The surface covered by the binder lay on a lipocalin-5 from Rhipicephalus ticks and spanned several β-strands, a neighbouring loop and the C-terminal tail. It offered both nonpolar and charged side chains. All structures and binding outcomes described here were predicted by computation, and none was measured.

Target sequence: MAALLRTTFVRILAFEIFFLLQGLAADHQSKDDVVDAFKAMAAFPYAVALADTDRDGDLDCMAAVRREYSNDPPRAVFDSFMKRPNGEIRKITYHVKPGPTIDSVELTVNDDYDHVSEGRFFFSDYKDCVIMEFPIDNKPMCVMWTLKTMAGDIPAICTEKLQASCEDAVLAYDEDTCGPLGI

Starting binder sequence: VDVKENFENMSVEELKEYLAKIIEEAKEKGSEDIDEVIQTLEGMVAAYSFVNGGEGLEEEREMVEKFKEEN

The predicted pose of the binder on its target:
């Protein structure tokens, strides 16, 4: 009688622990997982914009270069470079701090420390691409960032997540325009 | 490894010196940082090309490709 009850109790306890472990395993990265913004920025000291939502075409051949990165305290500085339709080369400096969620960041632009904006990360595999939204000229821009060497061979997951996250995104890379810039 | 240089007034010779410095420092650190170093080197050449034009960078591009092939 007593031995049977103790065996049943141990089985119940193990069953509860098993469900807790299943909950932790269910947090495995999936296509709907929350992006760690600082982990994504750590993986890309340099990136090119393969696609964006700039439908009026005033931002071409965009690249981002990481100037500073720290994980403790978390902060980064990125320079974004772009060609305007008139041929002007422009640099925008983004000062990055953590946002209210792991997939968001607070941004200040150039020397305008009084205007804090938000960047949001929609997808990254921390290797091939980053899909995010951030302001350019106070306009939200959705961008897929990738390595230059990947521009002709982007993994299907990156294009699928781009379509899911950035409605009406178009190719930002044009070989005749971007190739001479070394992109 | 981060790109800290301002490219707007940099000569090609200065770019070459900075690339060489980064490559030499990377050879001392081992393989765990190599992919990041390669991306930094590619980023320096690309950012320089954005600001100053991509012509005349054949040696600098070759330096980066050689480092990639060796690692």

The starting binder, a 71-residue miniprotein, could not be placed on the target with confidence. Each trial introduced a substitution into the best design so far, termed the parent, and was compared with it.

In trial 1, predicted binding deteriorated after E36L. The substitution replaced an acidic side chain in the binder's second helix with a nonpolar one. Neither version had a reliable position on the target, so no contact could account for the decline, and the starting design remained the parent.

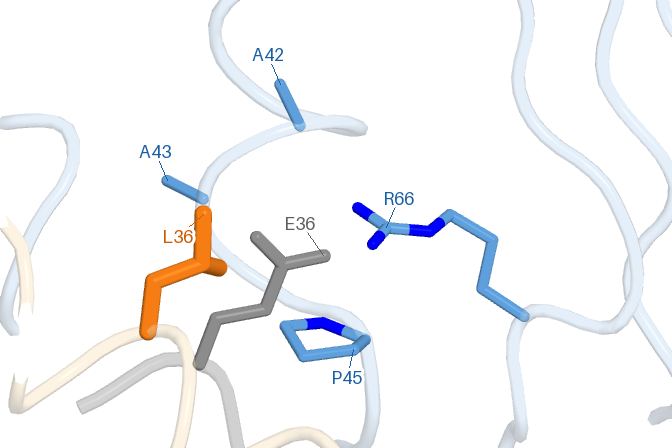
E36L near target A42, A43, P45 and R66, with the old side chain in gray, the new one in orange and target residues in blue. In every panel, a dashed line is a polar contact in that particular model; some don't hold up in repeat predictions, and the text doesn't count them.

Bearing the E36K substitution in trial 2, the binder was predicted to bind less strongly. Lysine reversed the charge at the same helical position, but the placement was still uncertain and the result could not be tied to any target residue. The parent was retained.

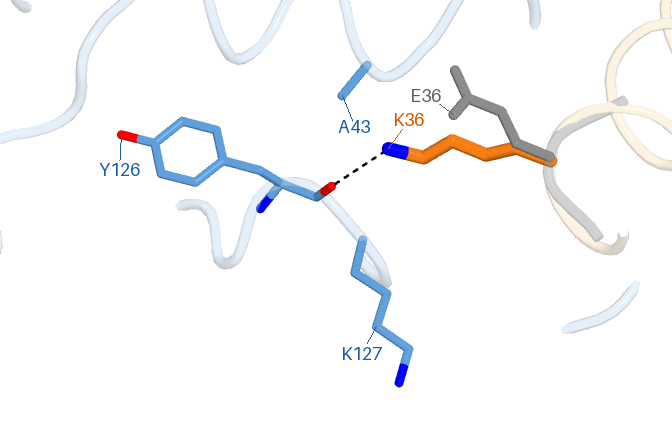
E36K with target A43, Y126 and K127, the earlier binder superimposed on the new pose.

In trial 3, E36Q made the design a poorer predicted binder than the parent. Glutamine kept the approximate size and shape of glutamate while removing its charge. This conservative change also gave no dependable model of the complex and was discarded.

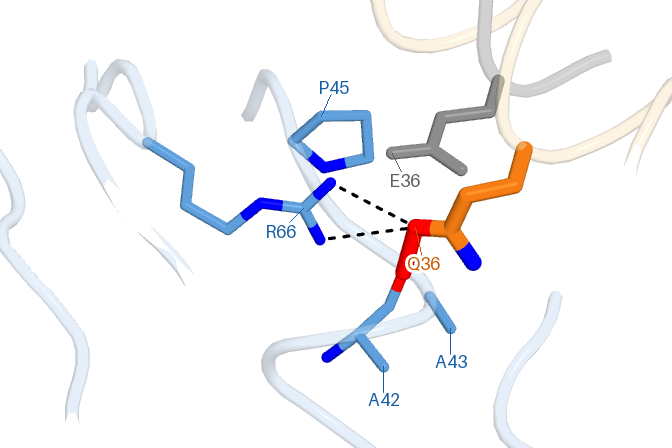
E36Q beside target A42, A43, P45 and R66.

Modelling S49V in trial 4 suggested poorer binding. Further along the binder's second helix, a small hydroxyl-bearing side chain gave way to a branched, nonpolar one that could not form hydrogen bonds. With the interface still undefined, the cause was unclear, and serine was kept.

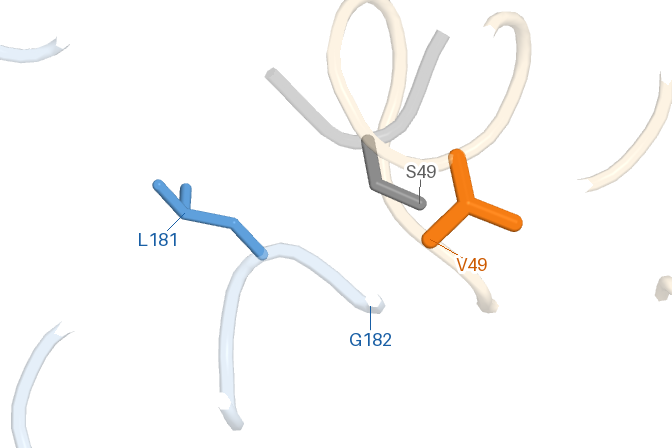
S49V beside target L181 and G182.

In trial 5, D2S pushed predicted binding downward. It removed a negative charge from the binder's N-terminal loop. Again there were no trustworthy contacts to compare, and the starting design stayed in place.

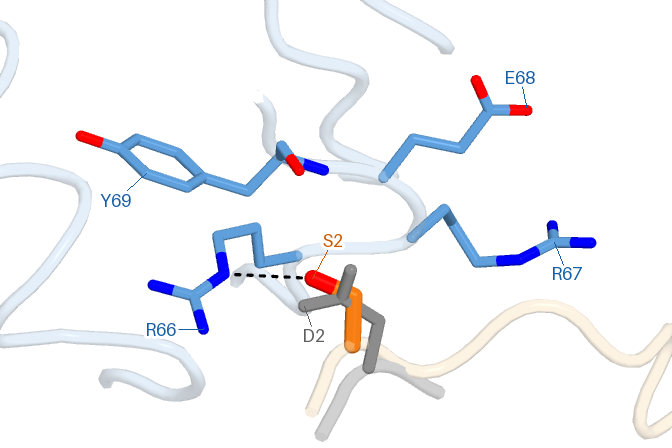
D2S alongside target R66, R67, E68 and Y69.

In trial 6, predicted binding improved greatly after F50I. The phenylalanine version had lacked a credible pose, whereas the new binder adopted a defined one. I50, in the second helix, rested against target M62, A63, F81, M82, K83, L181 and I183, a largely nonpolar site where the strands met the C-terminal tail. A compact, branched side chain probably fitted this site more readily than a larger, rigid aromatic ring. The F50I design became the parent.

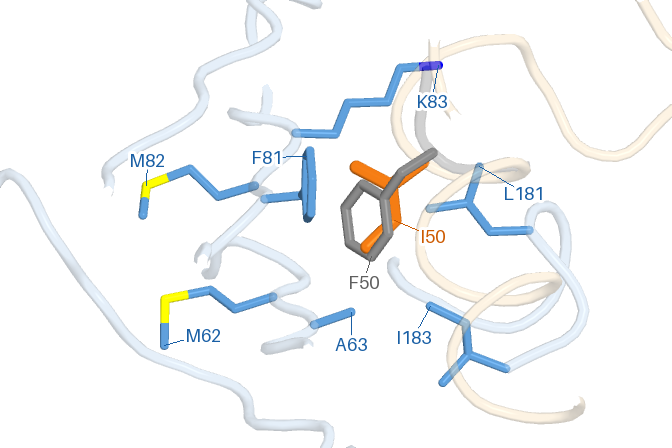
F50I among target M62, A63, F81, M82, K83, L181 and I183.

With E5P in trial 7, the binder was expected to bind far less strongly. In the parent, E5 of the N-terminal loop had hydrogen-bonded through its backbone to target R67. The proline variant could no longer be positioned reliably. Proline restricts backbone geometry and lacks an amide hydrogen, so it may have prevented the loop from taking the shape needed alongside R67. E5 was retained.

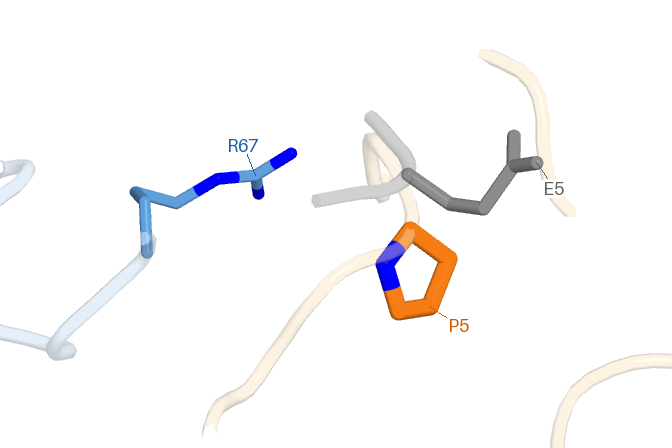
E5P next to target R67.

Relative to the parent, I50P in trial 8 gave a much poorer predicted binder. I50 had occupied the nonpolar site around target F81, M82 and I183, and with proline the model lost its defined pose. Proline probably both filled the site less well and distorted the second helix. Together with the phenylalanine result, this suggested that shape mattered here as well as nonpolar character. Isoleucine was kept.

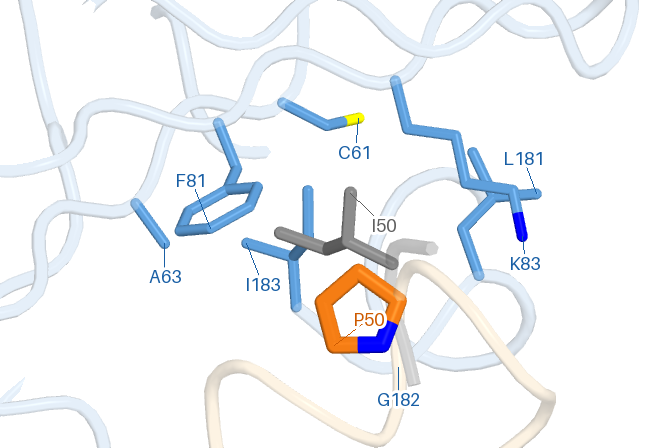
I50P with target C61, A63, F81, K83, L181, G182 and I183.

The calculation for V1A in trial 9 suggested much poorer binding. The binder's first residue had only grazed target P45 and R66, yet shortening it to alanine left the whole placement uncertain. Such marginal contacts did not explain so large an effect. The substitution was not carried forward.

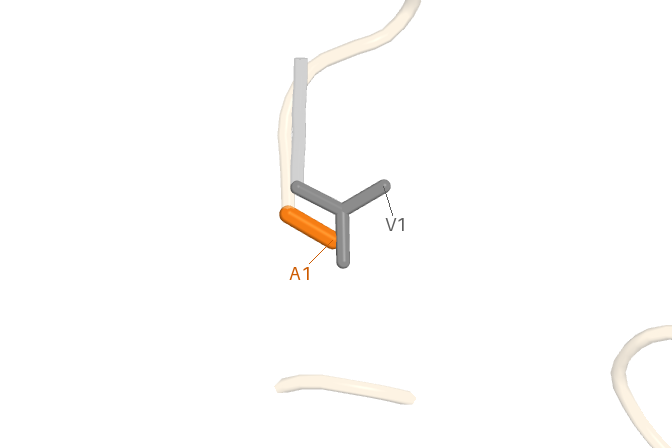
V1A at the binder's N-terminus, with no target residue close enough to be drawn.

In trial 10, E36H drove predicted binding sharply downward. In the current parent, binder E36 lay against target P45 and formed a salt bridge with target R66, while the histidine variant had no dependable pose. Histidine removed the negative charge and introduced a ring, and this trial could not separate the two effects. The parent was unchanged.

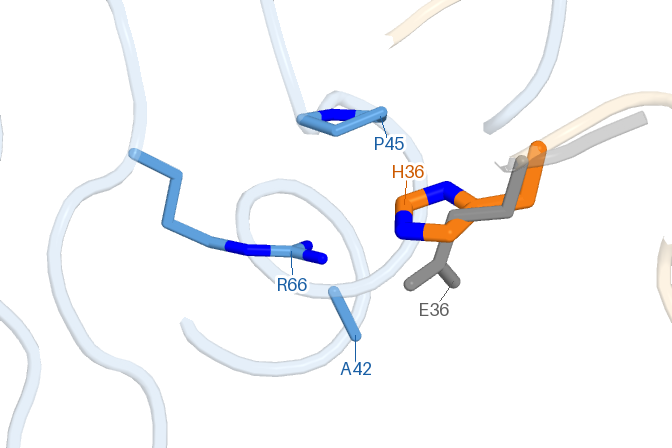
E36H near target A42, P45 and R66, the variant superimposed on the earlier design's pose.

In trial 11, predicted binding improved markedly after V3I. Binder V3, in the N-terminal loop, had made a main-chain hydrogen bond with the backbone of target R66 and had also bonded through its backbone to target R67. I3 kept the latter interaction, moved the main-chain pairing to R67 and added side-chain packing against that arginine. Elsewhere, binder E8 came into contact with target K91. Binder D2 lost its salt bridge with target R66 and its packing on R67, and binder F7 left target V65.

The extra carbon of isoleucine appeared to reseat the loop along the target strand, possibly by resting against the aliphatic part of R67. The gain was therefore more plausibly due to the rearrangement as a whole than to any one contact. The design carrying F50I+V3I became the parent.

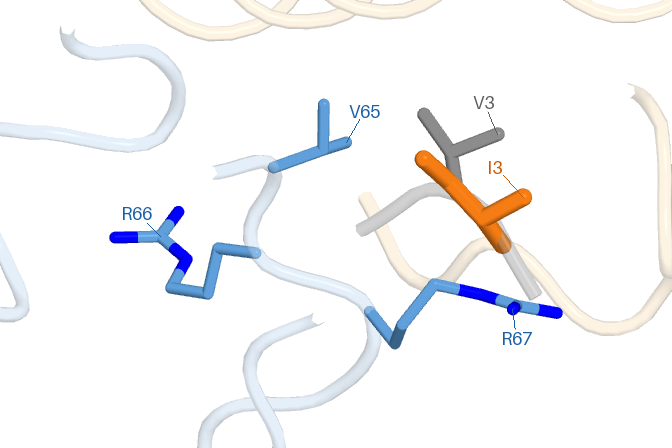
V3I beside target V65, R66 and R67.

Bearing A47G in trial 12, the binder was predicted to bind more strongly. A47, in the second helix, had packed against target F81, whereas glycine made only faint contact with that ring. Meanwhile, binder E8 gained a salt bridge with target R67, and binder R61 gained a hydrogen bond to the backbone of target L181. Although glycine usually destabilizes helices, removing the methyl group may have let this helix settle in a way that brought those polar groups into range. The design carrying F50I+V3I+A47G became the parent.

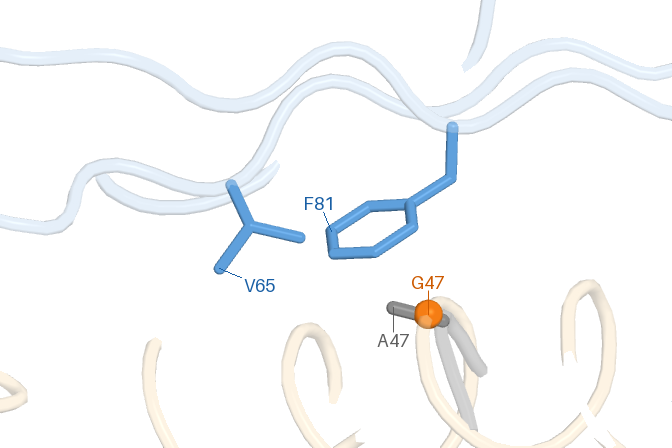
A47G near target V65 and F81.

Compared with this parent, R61Y in trial 13 produced a far poorer predicted binder. R61, in the binder's third helix, had hydrogen-bonded to the backbone of target L181, and the tyrosine variant lost its well-defined placement. The long, flexible arginine side chain is well suited to donating a hydrogen bond to a backbone carbonyl, and a rigid ring probably could not take its place beside the target's tail. R61 was kept.

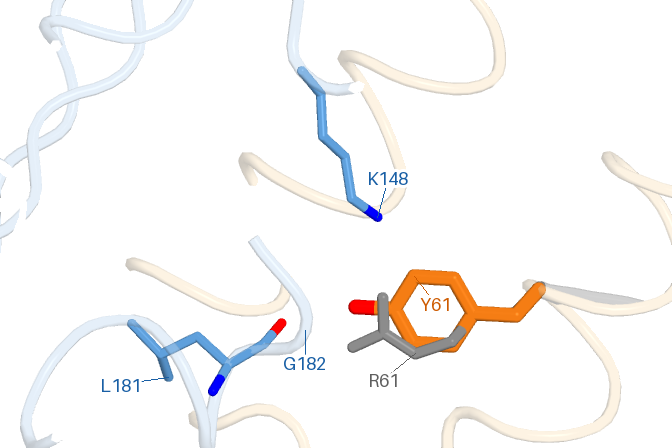
R61Y near target K148, L181 and G182, the variant superimposed on the earlier design's pose.

Modelling V51L in trial 14 suggested essentially unchanged binding. Binder V51, in the second helix, had rested on target F81 and I89. Leucine kept the F81 contact but reached target K91 instead of I89. Binder I3 also lost a backbone hydrogen bond to target R67, and binder E8 no longer packed on F81. The position seemed to accommodate either aliphatic side chain, with no net benefit from the longer one, and valine was retained.

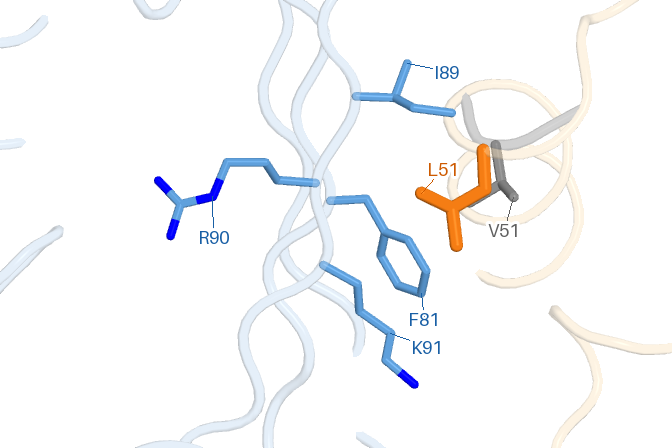
V51L with target F81, I89, R90 and K91.

In trial 15, N6V pushed predicted binding steeply downward. N6, in the binder's N-terminal loop, had only brushed target R67, but the valine variant could not be placed with confidence. That slight contact did not account for the loss. Asparagine can adopt turn conformations that β-branched valine disfavours, so a change in loop shape was one possible cause. The parent was retained.

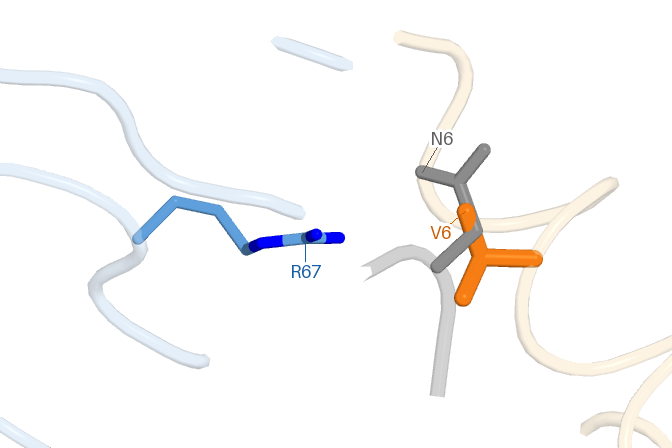
N6V next to target R67, the variant superimposed on the earlier design's pose.

In trial 16, predicted binding deteriorated severely after G43N. Binder G43, in the second helix, had been in only light contact with target Y46 and V65. Asparagine packed on Y46, but the binder shifted on the target. Binder D2 lost its contact with target E68, and binder I3 lost both its main-chain pairing with target R67 and its packing against it. The added side chain probably did not fit between helix and target in the original pose, so local contact was gained at the expense of the loop's attachment. Glycine was kept.

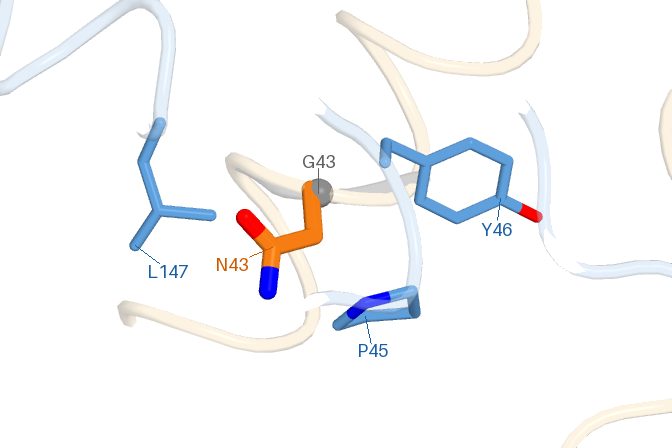
G43N with target P45, Y46 and L147, the earlier binder superimposed on the new pose.

With F7Y in trial 17, the binder was expected to bind with about the same strength. F7, in the N-terminal loop, had lain against target R67 and F81, while tyrosine retained only the F81 contact. The aromatic ring common to both residues probably supplied the useful packing, with the added hydroxyl bringing no net advantage. The parent was unchanged.

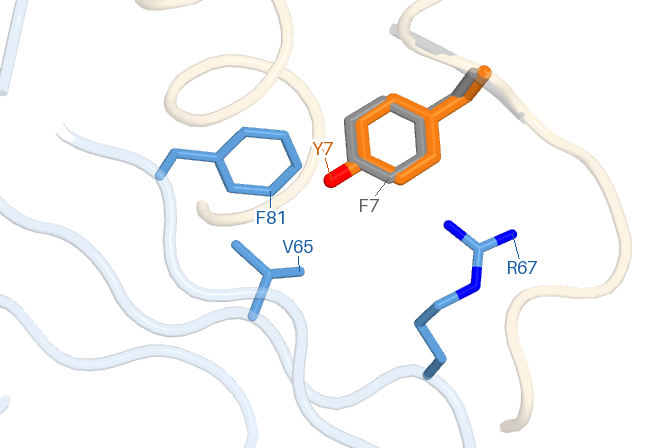
F7Y among target V65, R67 and F81.

Relative to the parent, E36S in trial 18 gave a roughly equivalent predicted binder. Binder E36 had packed on target P45 and formed a salt bridge with R66, whereas serine just skimmed target A42, P45 and R66. Binder K4 gained packing and a salt bridge with target E68, although binder D2 now lay close to that same negative charge. Binder E8 lost its salt bridge with target R67 and its packing on F81, but also escaped the like charge of target D79.

These changes may have offset one another, and the R66 salt bridge appeared dispensable in this parent. Charge loss alone was thus an unconvincing explanation for the declines with leucine, lysine, glutamine and histidine. Their greater bulk than serine may have contributed, although they were tested in earlier parents. E36 was retained.

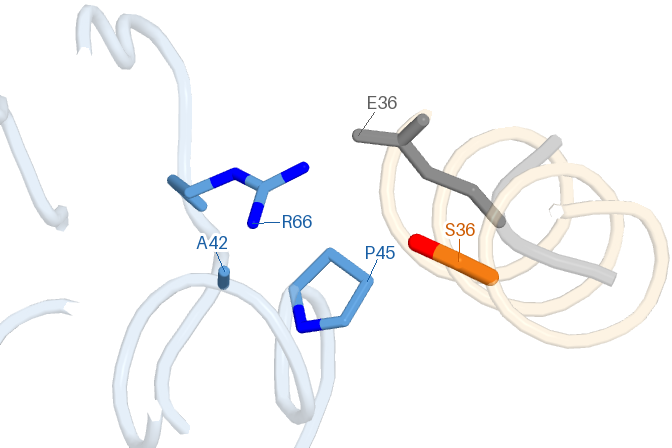
E36S beside target A42, P45 and R66.

The best design overall was that of trial 12, carrying F50I+V3I+A47G. It was predicted to bind far better than the starting design and had a confidently modelled interface.

Final binder sequence: VDIKENFENMSVEELKEYLAKIIEEAKEKGSEDIDEVIQTLEGMVAGYSIVNGGEGLEEEREMVEKFKEEN

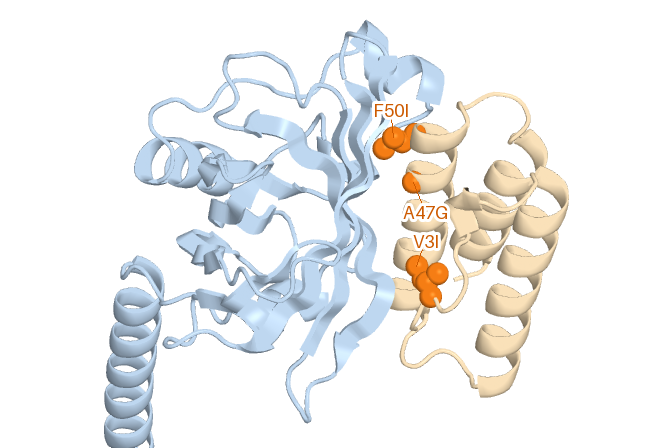
The whole final complex, with the target in pale blue, the binder in pale orange and the side chains that differ from the start as orange spheres.

Taken together, the predictions favoured a binder that held this target with both a helix and a loop. On the second helix, they favoured a branched aliphatic side chain at position 50, with isoleucine packing on target F81, M82 and I183. Valine or leucine served at position 51, and glycine was preferred at positions 43 and 47, where the helix passed close to target Y46 and F81. Binder Q39, E42 and A46 extended the modelled contact over target P45, L147, Y46 and I183, although these positions were not varied. The backbone of target L181 took hydrogen bonds from binder S49 and R61, which supported keeping donors at both positions.

In the N-terminal loop, the predictions favoured isoleucine at position 3, a backbone free to hydrogen-bond with target R67 at positions 3 and 5, and an aromatic ring at position 7 against target F81. Binder E8 formed salt bridges with target R67 and K91, although the E36S result suggested that individual salt bridges could be traded. Position 36 accepted glutamate or serine. The predictions disfavoured proline at positions 5 and 50, phenylalanine at 50, added bulk at 43, histidine at 36 and tyrosine at 61. They also disfavoured V1A and N6V, so residues with little direct contact could not be assumed safe to change.